Client: The target is an ABM domain-containing protein from an Acidimicrobiaceae bacterium: MTKKIRFWAEYDVKPGCIDQLREVVQQQSRWAEDGEPGSLAMNWYLSPDGSRLYTFATEEDMDATWFHSKRWSENPFAEPFGELVETRRMCMYGPIDDKYKELMSKAGIEIEYFEWLTGFDRQTN

My starting nanobody is: DVQLQASGGGSVQAGGSLRLSCVASQNLSEILVVGWYRQVPGSQRERVALIWAGFRLYAGSVEGRFTISRDNAKNSIYLQMNNLKPEDSAVYYCRAIDDDEYWGQGTQVTVSS

Consultant: Every structure and every effect on binding here comes from computation, not from experiment.

Client: With W52L, R56A and R95E as the first step, numbering sequentially along each chain, is binding tightened or loosened?

Consultant: Loosened, by the look of the prediction. In the starting binder's CDR2, W52 rests against target M90, M104 and I109, while R56 forms a salt bridge with target E79. R95 in CDR3 only grazes target K106. The variant has no reliable pose, plausibly because it gives up both a large hydrophobic surface and a charge pair.

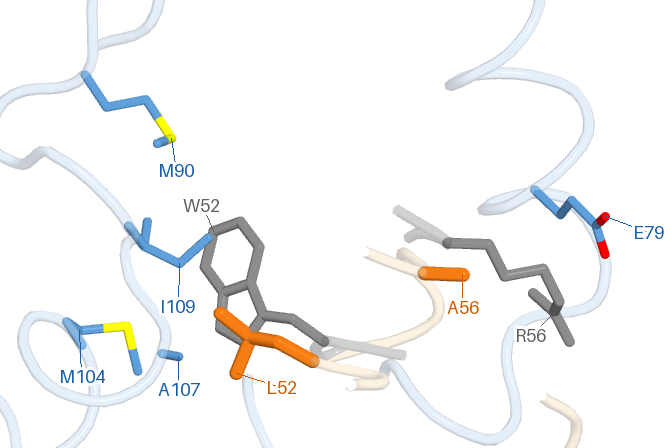
W52L and R56A near target E79, M90, M104 and I109, with old side chains gray, new ones orange and target residues blue. Each close-up shows one of several predicted models, with close polar atoms joined by dashes; the text counts only contacts that most of the models share.

Client: What happens to binding in the V33T, R56K variant?

Consultant: It likely goes down. V33 in CDR1 lies against target A107, and threonine makes that contact more polar. Lysine keeps the charge of R56 but lacks arginine's broad hydrogen-bonding tip. Either could matter, and the model finds no convincing placement to tell them apart.

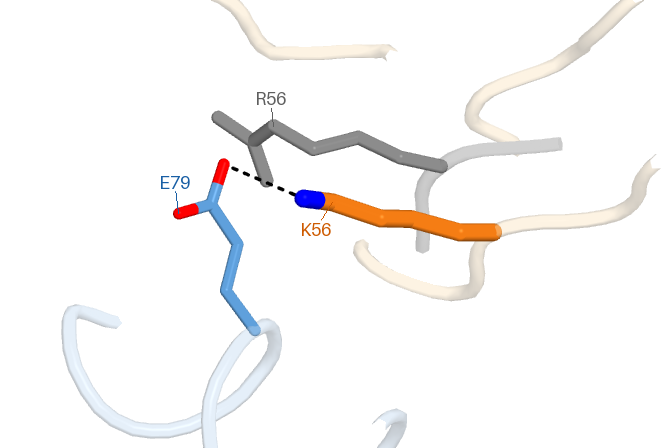
R56K beside target E79.

Client: Tell me if W52F, A53Q and E101D compromise binding.

Consultant: No, predicted binding is intact. F52 keeps target M104 and I109 but loses M90. Its neighbor Q53 reaches target W72 and hydrogen-bonds to S69, both of which alanine hardly meets. D101 in CDR3 stays at the fringe, near target K106. Gains and losses may cancel, and the starting design remains the current lead.

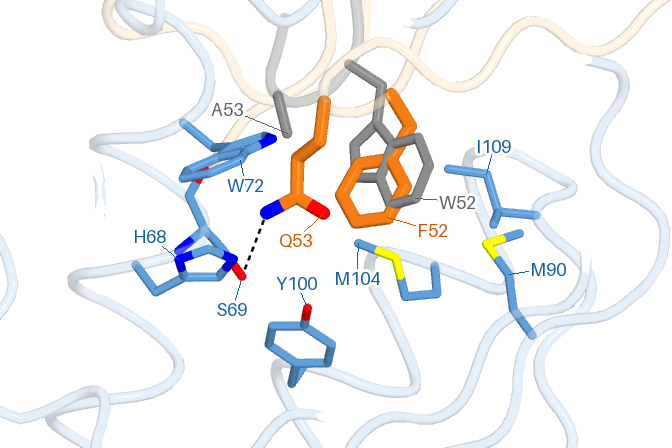
W52F and A53Q with target S69, W72, M90, M104 and I109.

Client: Could you let me know whether E30D, F55L and D100N tend to improve or spoil binding?

Consultant: They seem to do neither in the model. L55 in CDR2 gains a contact with target F81, but D30 in CDR1 puts a negative charge close to target E74. N100 in CDR3 gives up only a faint touch on target K106. None is carried forward.

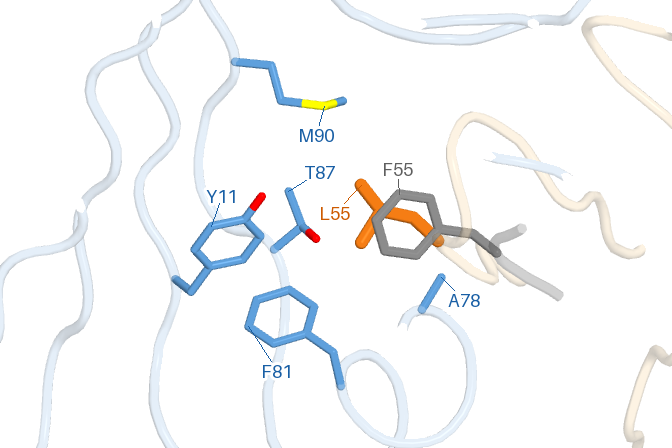
F55L among target Y11, A78, F81, T87 and M90.

Client: What are E30D, L50Y and G54D likely to do to binding?

Consultant: Likely diminish it. Before the changes, L50 in CDR2 just brushes target A107, and G54 brushes target W72 and A78. Both gain bulk, and position 54 gains a negative charge near target E79. Crowding or repulsion is possible, but without a trustworthy pose that is conjecture.

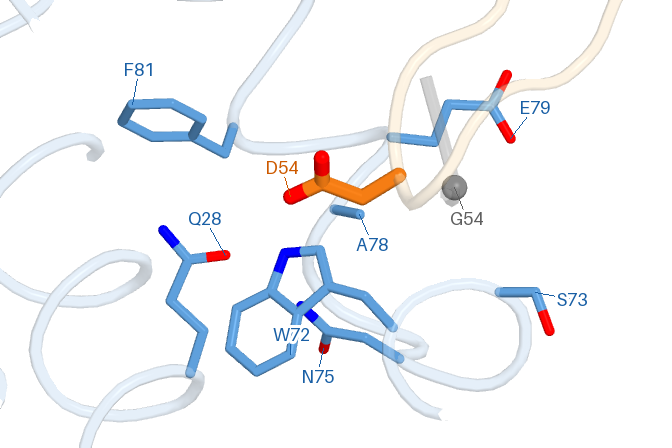
G54D near target W72, A78 and E79, with the variant laid onto the earlier design's pose.

Client: Do L50D, R95A and D98M make this a better binder?

Consultant: No, a far worse one is predicted. The original residues make only glancing contacts: L50 with target A107, R95 with K106, and D98 with K70 and L103. The variant has no dependable pose, and losing so little contact doesn't explain the drop. These residues may help shape the binder's own loops.

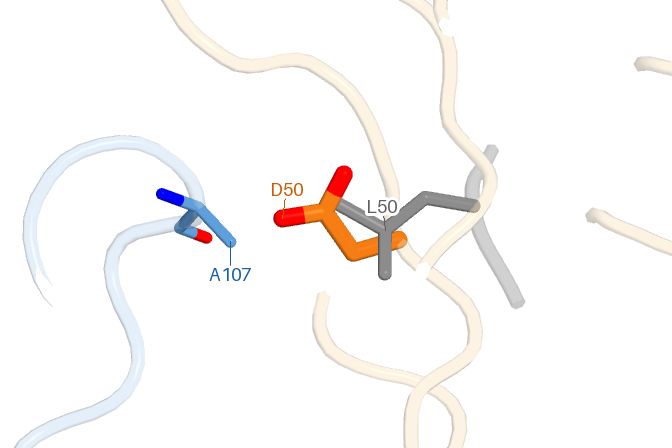
L50D beside target A107.

Client: With A53Q alone, is binding tightened or loosened?

Consultant: Tightened, according to the prediction. Glutamine lies against target W72, which alanine is too short to meet properly, so it probably fills spare room. Elsewhere, binder F55 gains target G82, I97 shifts from target K106 to L103, and D99 trades its salt bridge with target K99 for one with K70. This becomes the current lead.

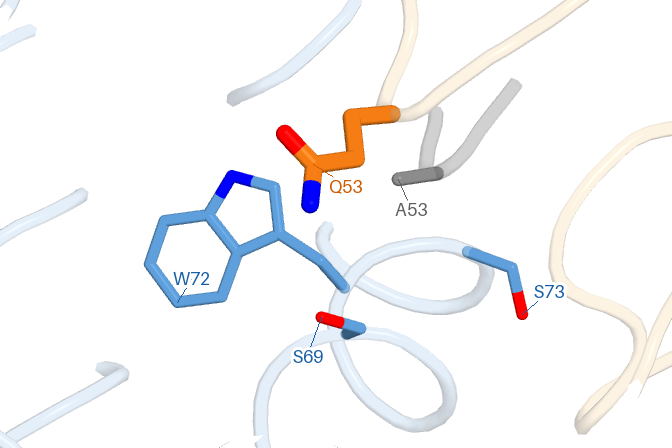
A53Q with target S69, W72 and S73.

Client: What happens to binding when that lead takes L32F and D100L?

Consultant: It likely goes down. L32 in CDR1 contacts target S69 and M104, and phenylalanine adds W66, Y100 and L103. But L100 loses the salt bridge D100 makes with target K99, and binder R47, in the framework, loses its hydrogen bond to the backbone of target A107. The ring's wider reach doesn't rescue the pair.

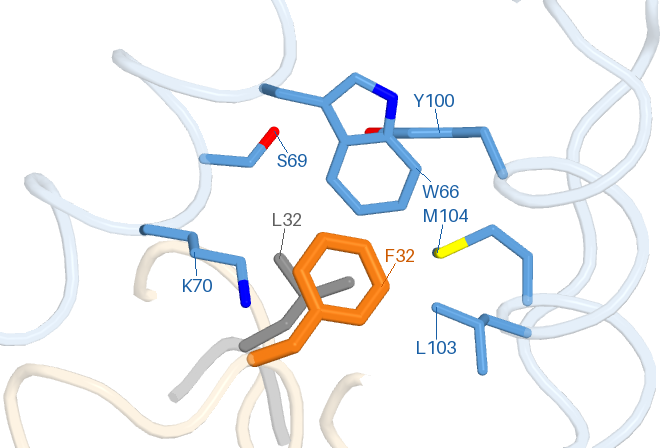
L32F among target W66, S69, Y100, L103 and M104.

Client: Tell me if L32I, G54S and E101D compromise binding.

Consultant: No, binding is expected to hold about level. I32 exchanges target M104 for W66, K70 and L103. S54 hydrogen-bonds to target Q28 and W72, and D101 settles against K106. Perhaps offsetting this, binder F55 leaves target F81 and G82, and D99 loses its bridge to K70. The current lead still carries only A53Q.

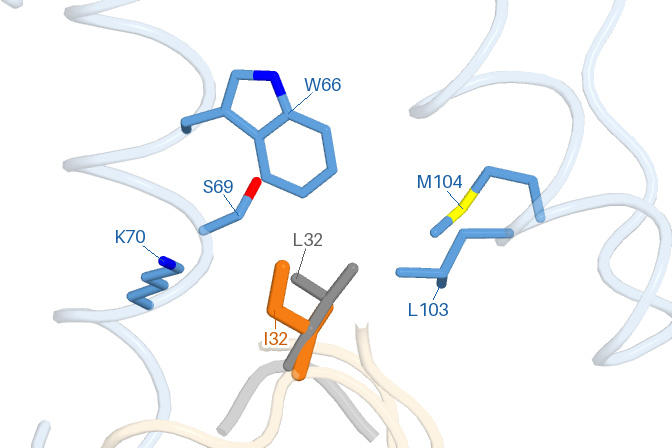
L32I among target W66, S69, K70, L103 and M104.

Client: Could you let me know whether L32A with R56P tends to improve or spoil binding?

Consultant: It tends to spoil it in the model. Alanine is too small to keep the contacts with target S69 and M104, and proline cannot pair with target E79. The binder also shifts, pulling its S29 off target E74. Either change could be responsible.

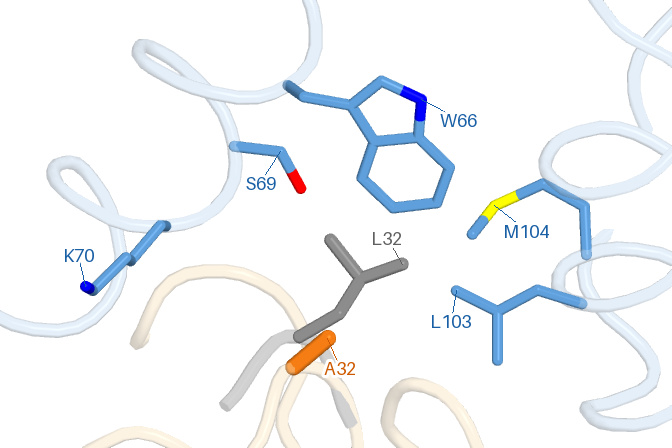
L32A near target S69, L103 and M104.

Client: What's W52L by itself likely to do to binding?

Consultant: Likely diminish it sharply. Tryptophan spans target M90 on a strand, M104 on a helix and I109 in a loop. With leucine, no credible pose emerges. Leucine is hydrophobic too, so I infer that this patch needs a broad, flat ring, which fits phenylalanine being tolerated alongside other changes.

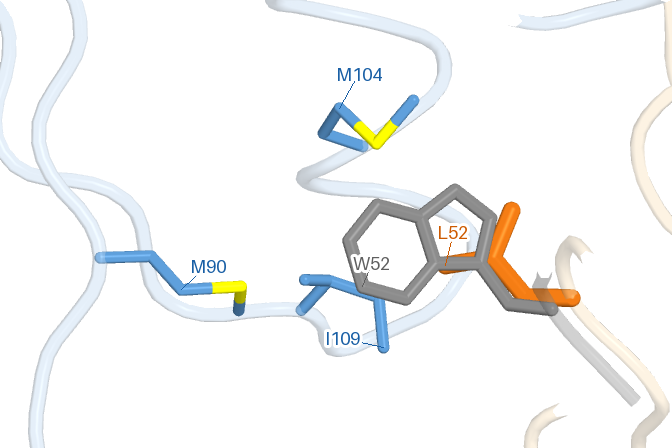
W52L with target M90, M104 and I109.

Client: Does S29P make this a better binder?

Consultant: No, it's predicted to be no different. Proline at this CDR1 position loses serine's hydrogen bond to target E74, yet still rests against it and keeps a backbone hydrogen bond to target S73. The hydroxyl looks dispensable, though the current lead keeps it.

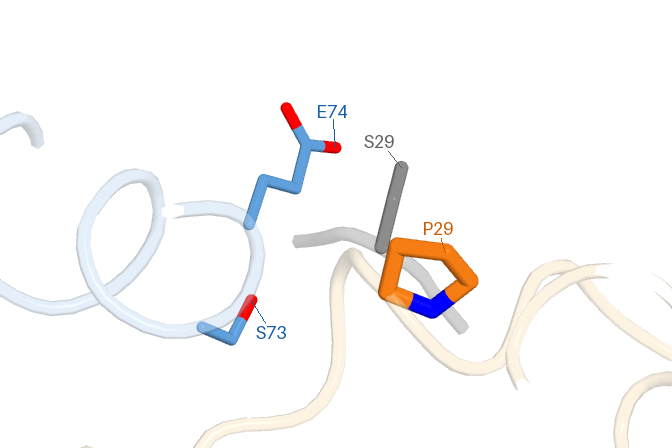
S29P beside target S73 and E74.

Client: With W52D, is binding tightened or loosened?

Consultant: Greatly loosened, by the look of the model, which cannot place the binder with any certainty. Aspartate removes the ring and offers a charge to nonpolar target M90, M104 and I109. As with leucine, losing the ring may be enough.

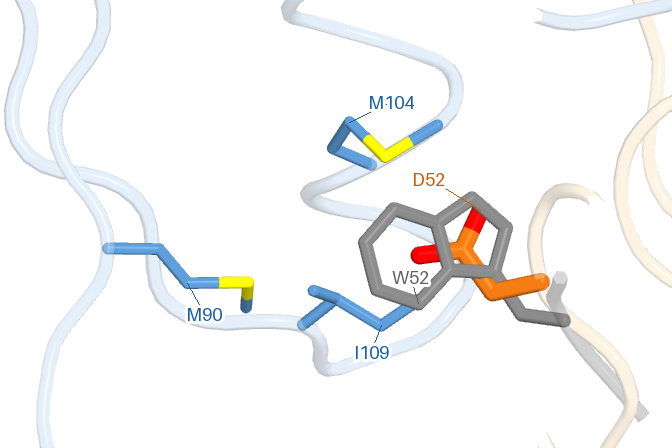
W52D with target M90, M104 and I109.

Client: What happens to binding in the Q53Y, I97M, D99E variant?

Consultant: It likely goes up. Y53 keeps target W72 and adds packing and a hydrogen bond at S69, a mixed site that should suit a ring with a hydroxyl. In CDR3, M97 adds target K106 to L103 and A107, while the longer E99 keeps the K70 salt bridge and reaches target W66. No single change can claim the credit, and all three enter the current lead.

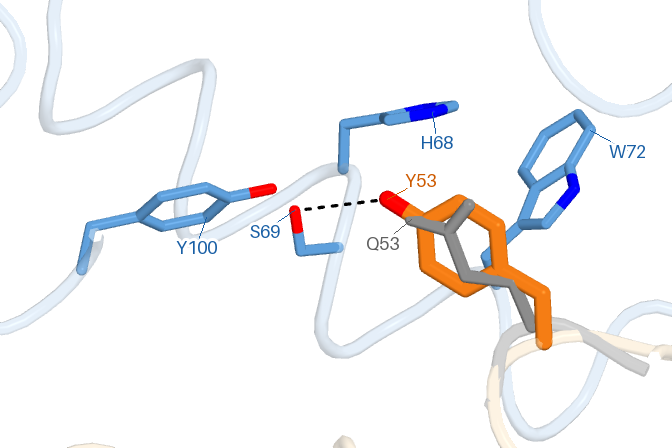
Q53Y among target H68, S69, W72 and Y100.

Client: Tell me if S29E, D100P and E101K compromise binding.

Consultant: Yes, predicted binding is badly compromised, and no reliable pose remains. Glutamate replaces a hydrogen-bond partner of target E74 with a like charge. Proline removes the salt bridge to target K99 and constrains CDR3, and lysine brings a positive charge near target K106. All three plausibly work against the target's charge pattern.

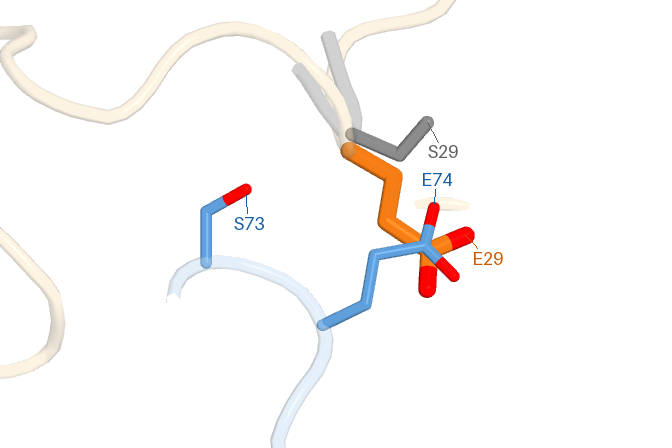
S29E near target S73 and E74, with the variant laid onto the earlier design's pose.

Client: Could you let me know whether G54S alone tends to improve or spoil binding?

Consultant: It tends to spoil it, and by a lot in the prediction. Serine presses on target A78, which glycine only skims, and binder F55 moves from target F81 and G82 to T87 and M90. The same change was tolerated with other partners when position 53 was glutamine, so the cost seems to depend on context. Next to Y53, the loop may need glycine's small size or flexibility.

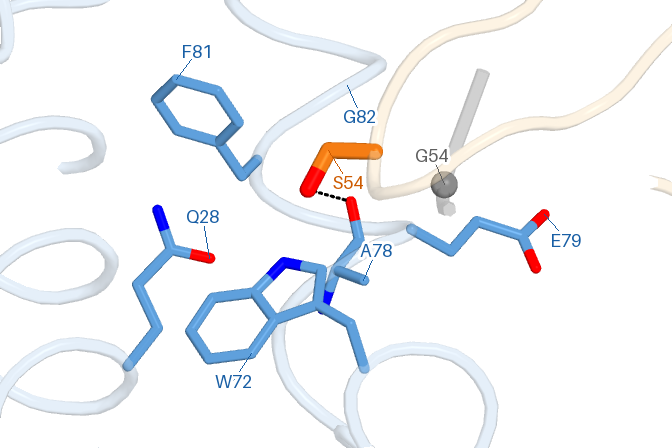
G54S near target W72, A78, F81 and G82.

Client: What are E30G and L32I likely to do to binding?

Consultant: Likely enhance it greatly. E30 has little contact with the target, whereas G30 makes a backbone hydrogen bond to target S73. I32 meets target W66, S69, K70 and L103, just as leucine does in this lead. Glycine may let CDR1 sit closer, or isoleucine may fit more snugly, but neither is tested alone. Both join the current lead.

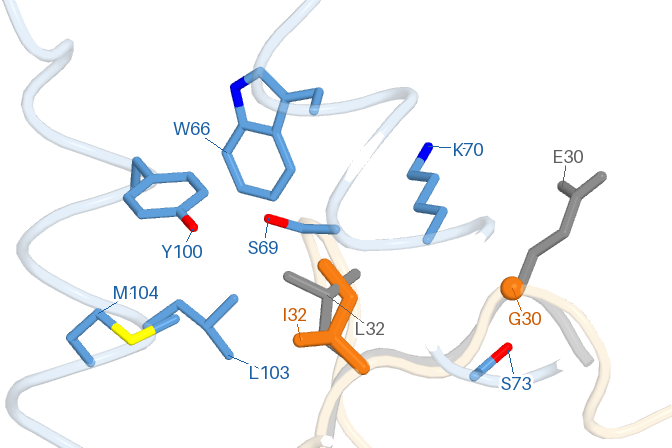
L32I and E30G with target W66, S69, K70, S73 and L103.

Client: Do G30W and I32W make this a better binder?

Consultant: No, a much worse one in the model. W30 loses the bond to target S73 and finds no lasting partner. W32 keeps target W66 and L103 and gains M104, but gives up S69 and K70. The pose shifts, and binder S29 and R47 lose their hydrogen bonds, suggesting too much bulk in CDR1.

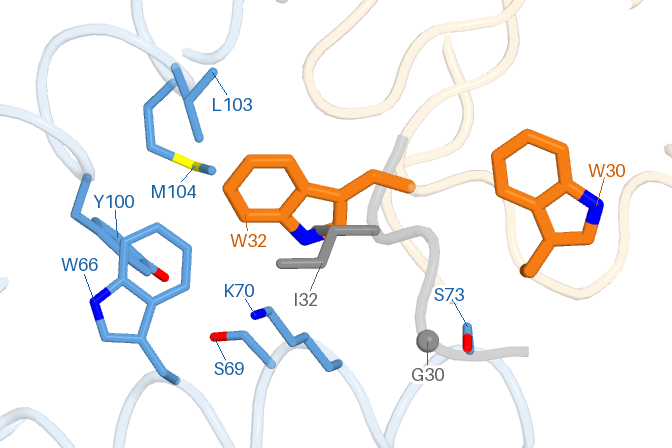
I32W and G30W with target W66, S69, K70, S73, L103 and M104.

Client: With I31Y, R56N and D98I, is binding tightened or loosened?

Consultant: Loosened, as modelled. Y31 in CDR1 only grazes target S73, as isoleucine does, and I98 in CDR3 gains contact with target K70. The short, neutral N56 forfeits salt bridges to target E79 and E83. That is my main suspect, although position 56 is never changed alone.

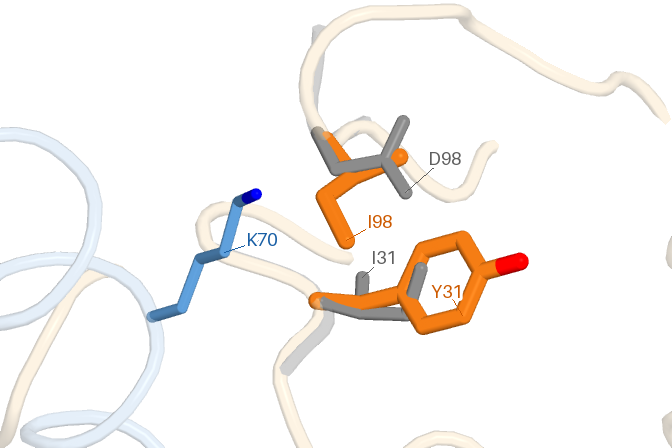
D98I and I31Y, with target K70.

Client: Which design comes out best, and what does this target want?

Consultant: The best carries E30G, L32I, A53Y (by way of glutamine), I97M and D99E, and is predicted to bind far better than the start: DVQLQASGGGSVQAGGSLRLSCVASQNLSGIIVVGWYRQVPGSQRERVALIWYGFRLYAGSVEGRFTISRDNAKNSIYLQMNNLKPEDSAVYYCRAMDEDEYWGQGTQVTVSS

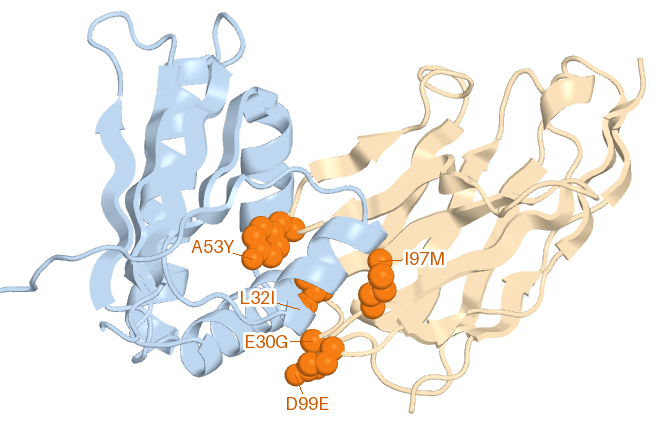
The final complex, with the target pale blue, the binder pale orange and side chains that differ from the start as orange spheres.

Consultant: The predictions favor a large aromatic at binder position 52, best supported for tryptophan, over target M90, M104 and I109. They favor a longer side chain than alanine at 53 against target W72, with tyrosine also bonding to S69. Glycine at 54 goes with F55 lying on target Y11, F81, G82 and V85. In CDR1, they favor glycine at 30 beside target S73, paired with a medium-sized hydrophobic residue at 32 against W66 and L103. Binder V33, L50 and M97 supply nonpolar cover for target A107.

Around this core, the favored design matches charges: binder R56 with target E79 and E83, E99 with K70, D100 with K99, and E101 with K106. The clearest things to avoid are losing the ring at 52 and, in this design, adding a side chain at 54. Evidence from combined changes also argues against replacing R56, putting bulky rings at 30 and 32, shrinking 32 to alanine, and setting like charges against the target's own.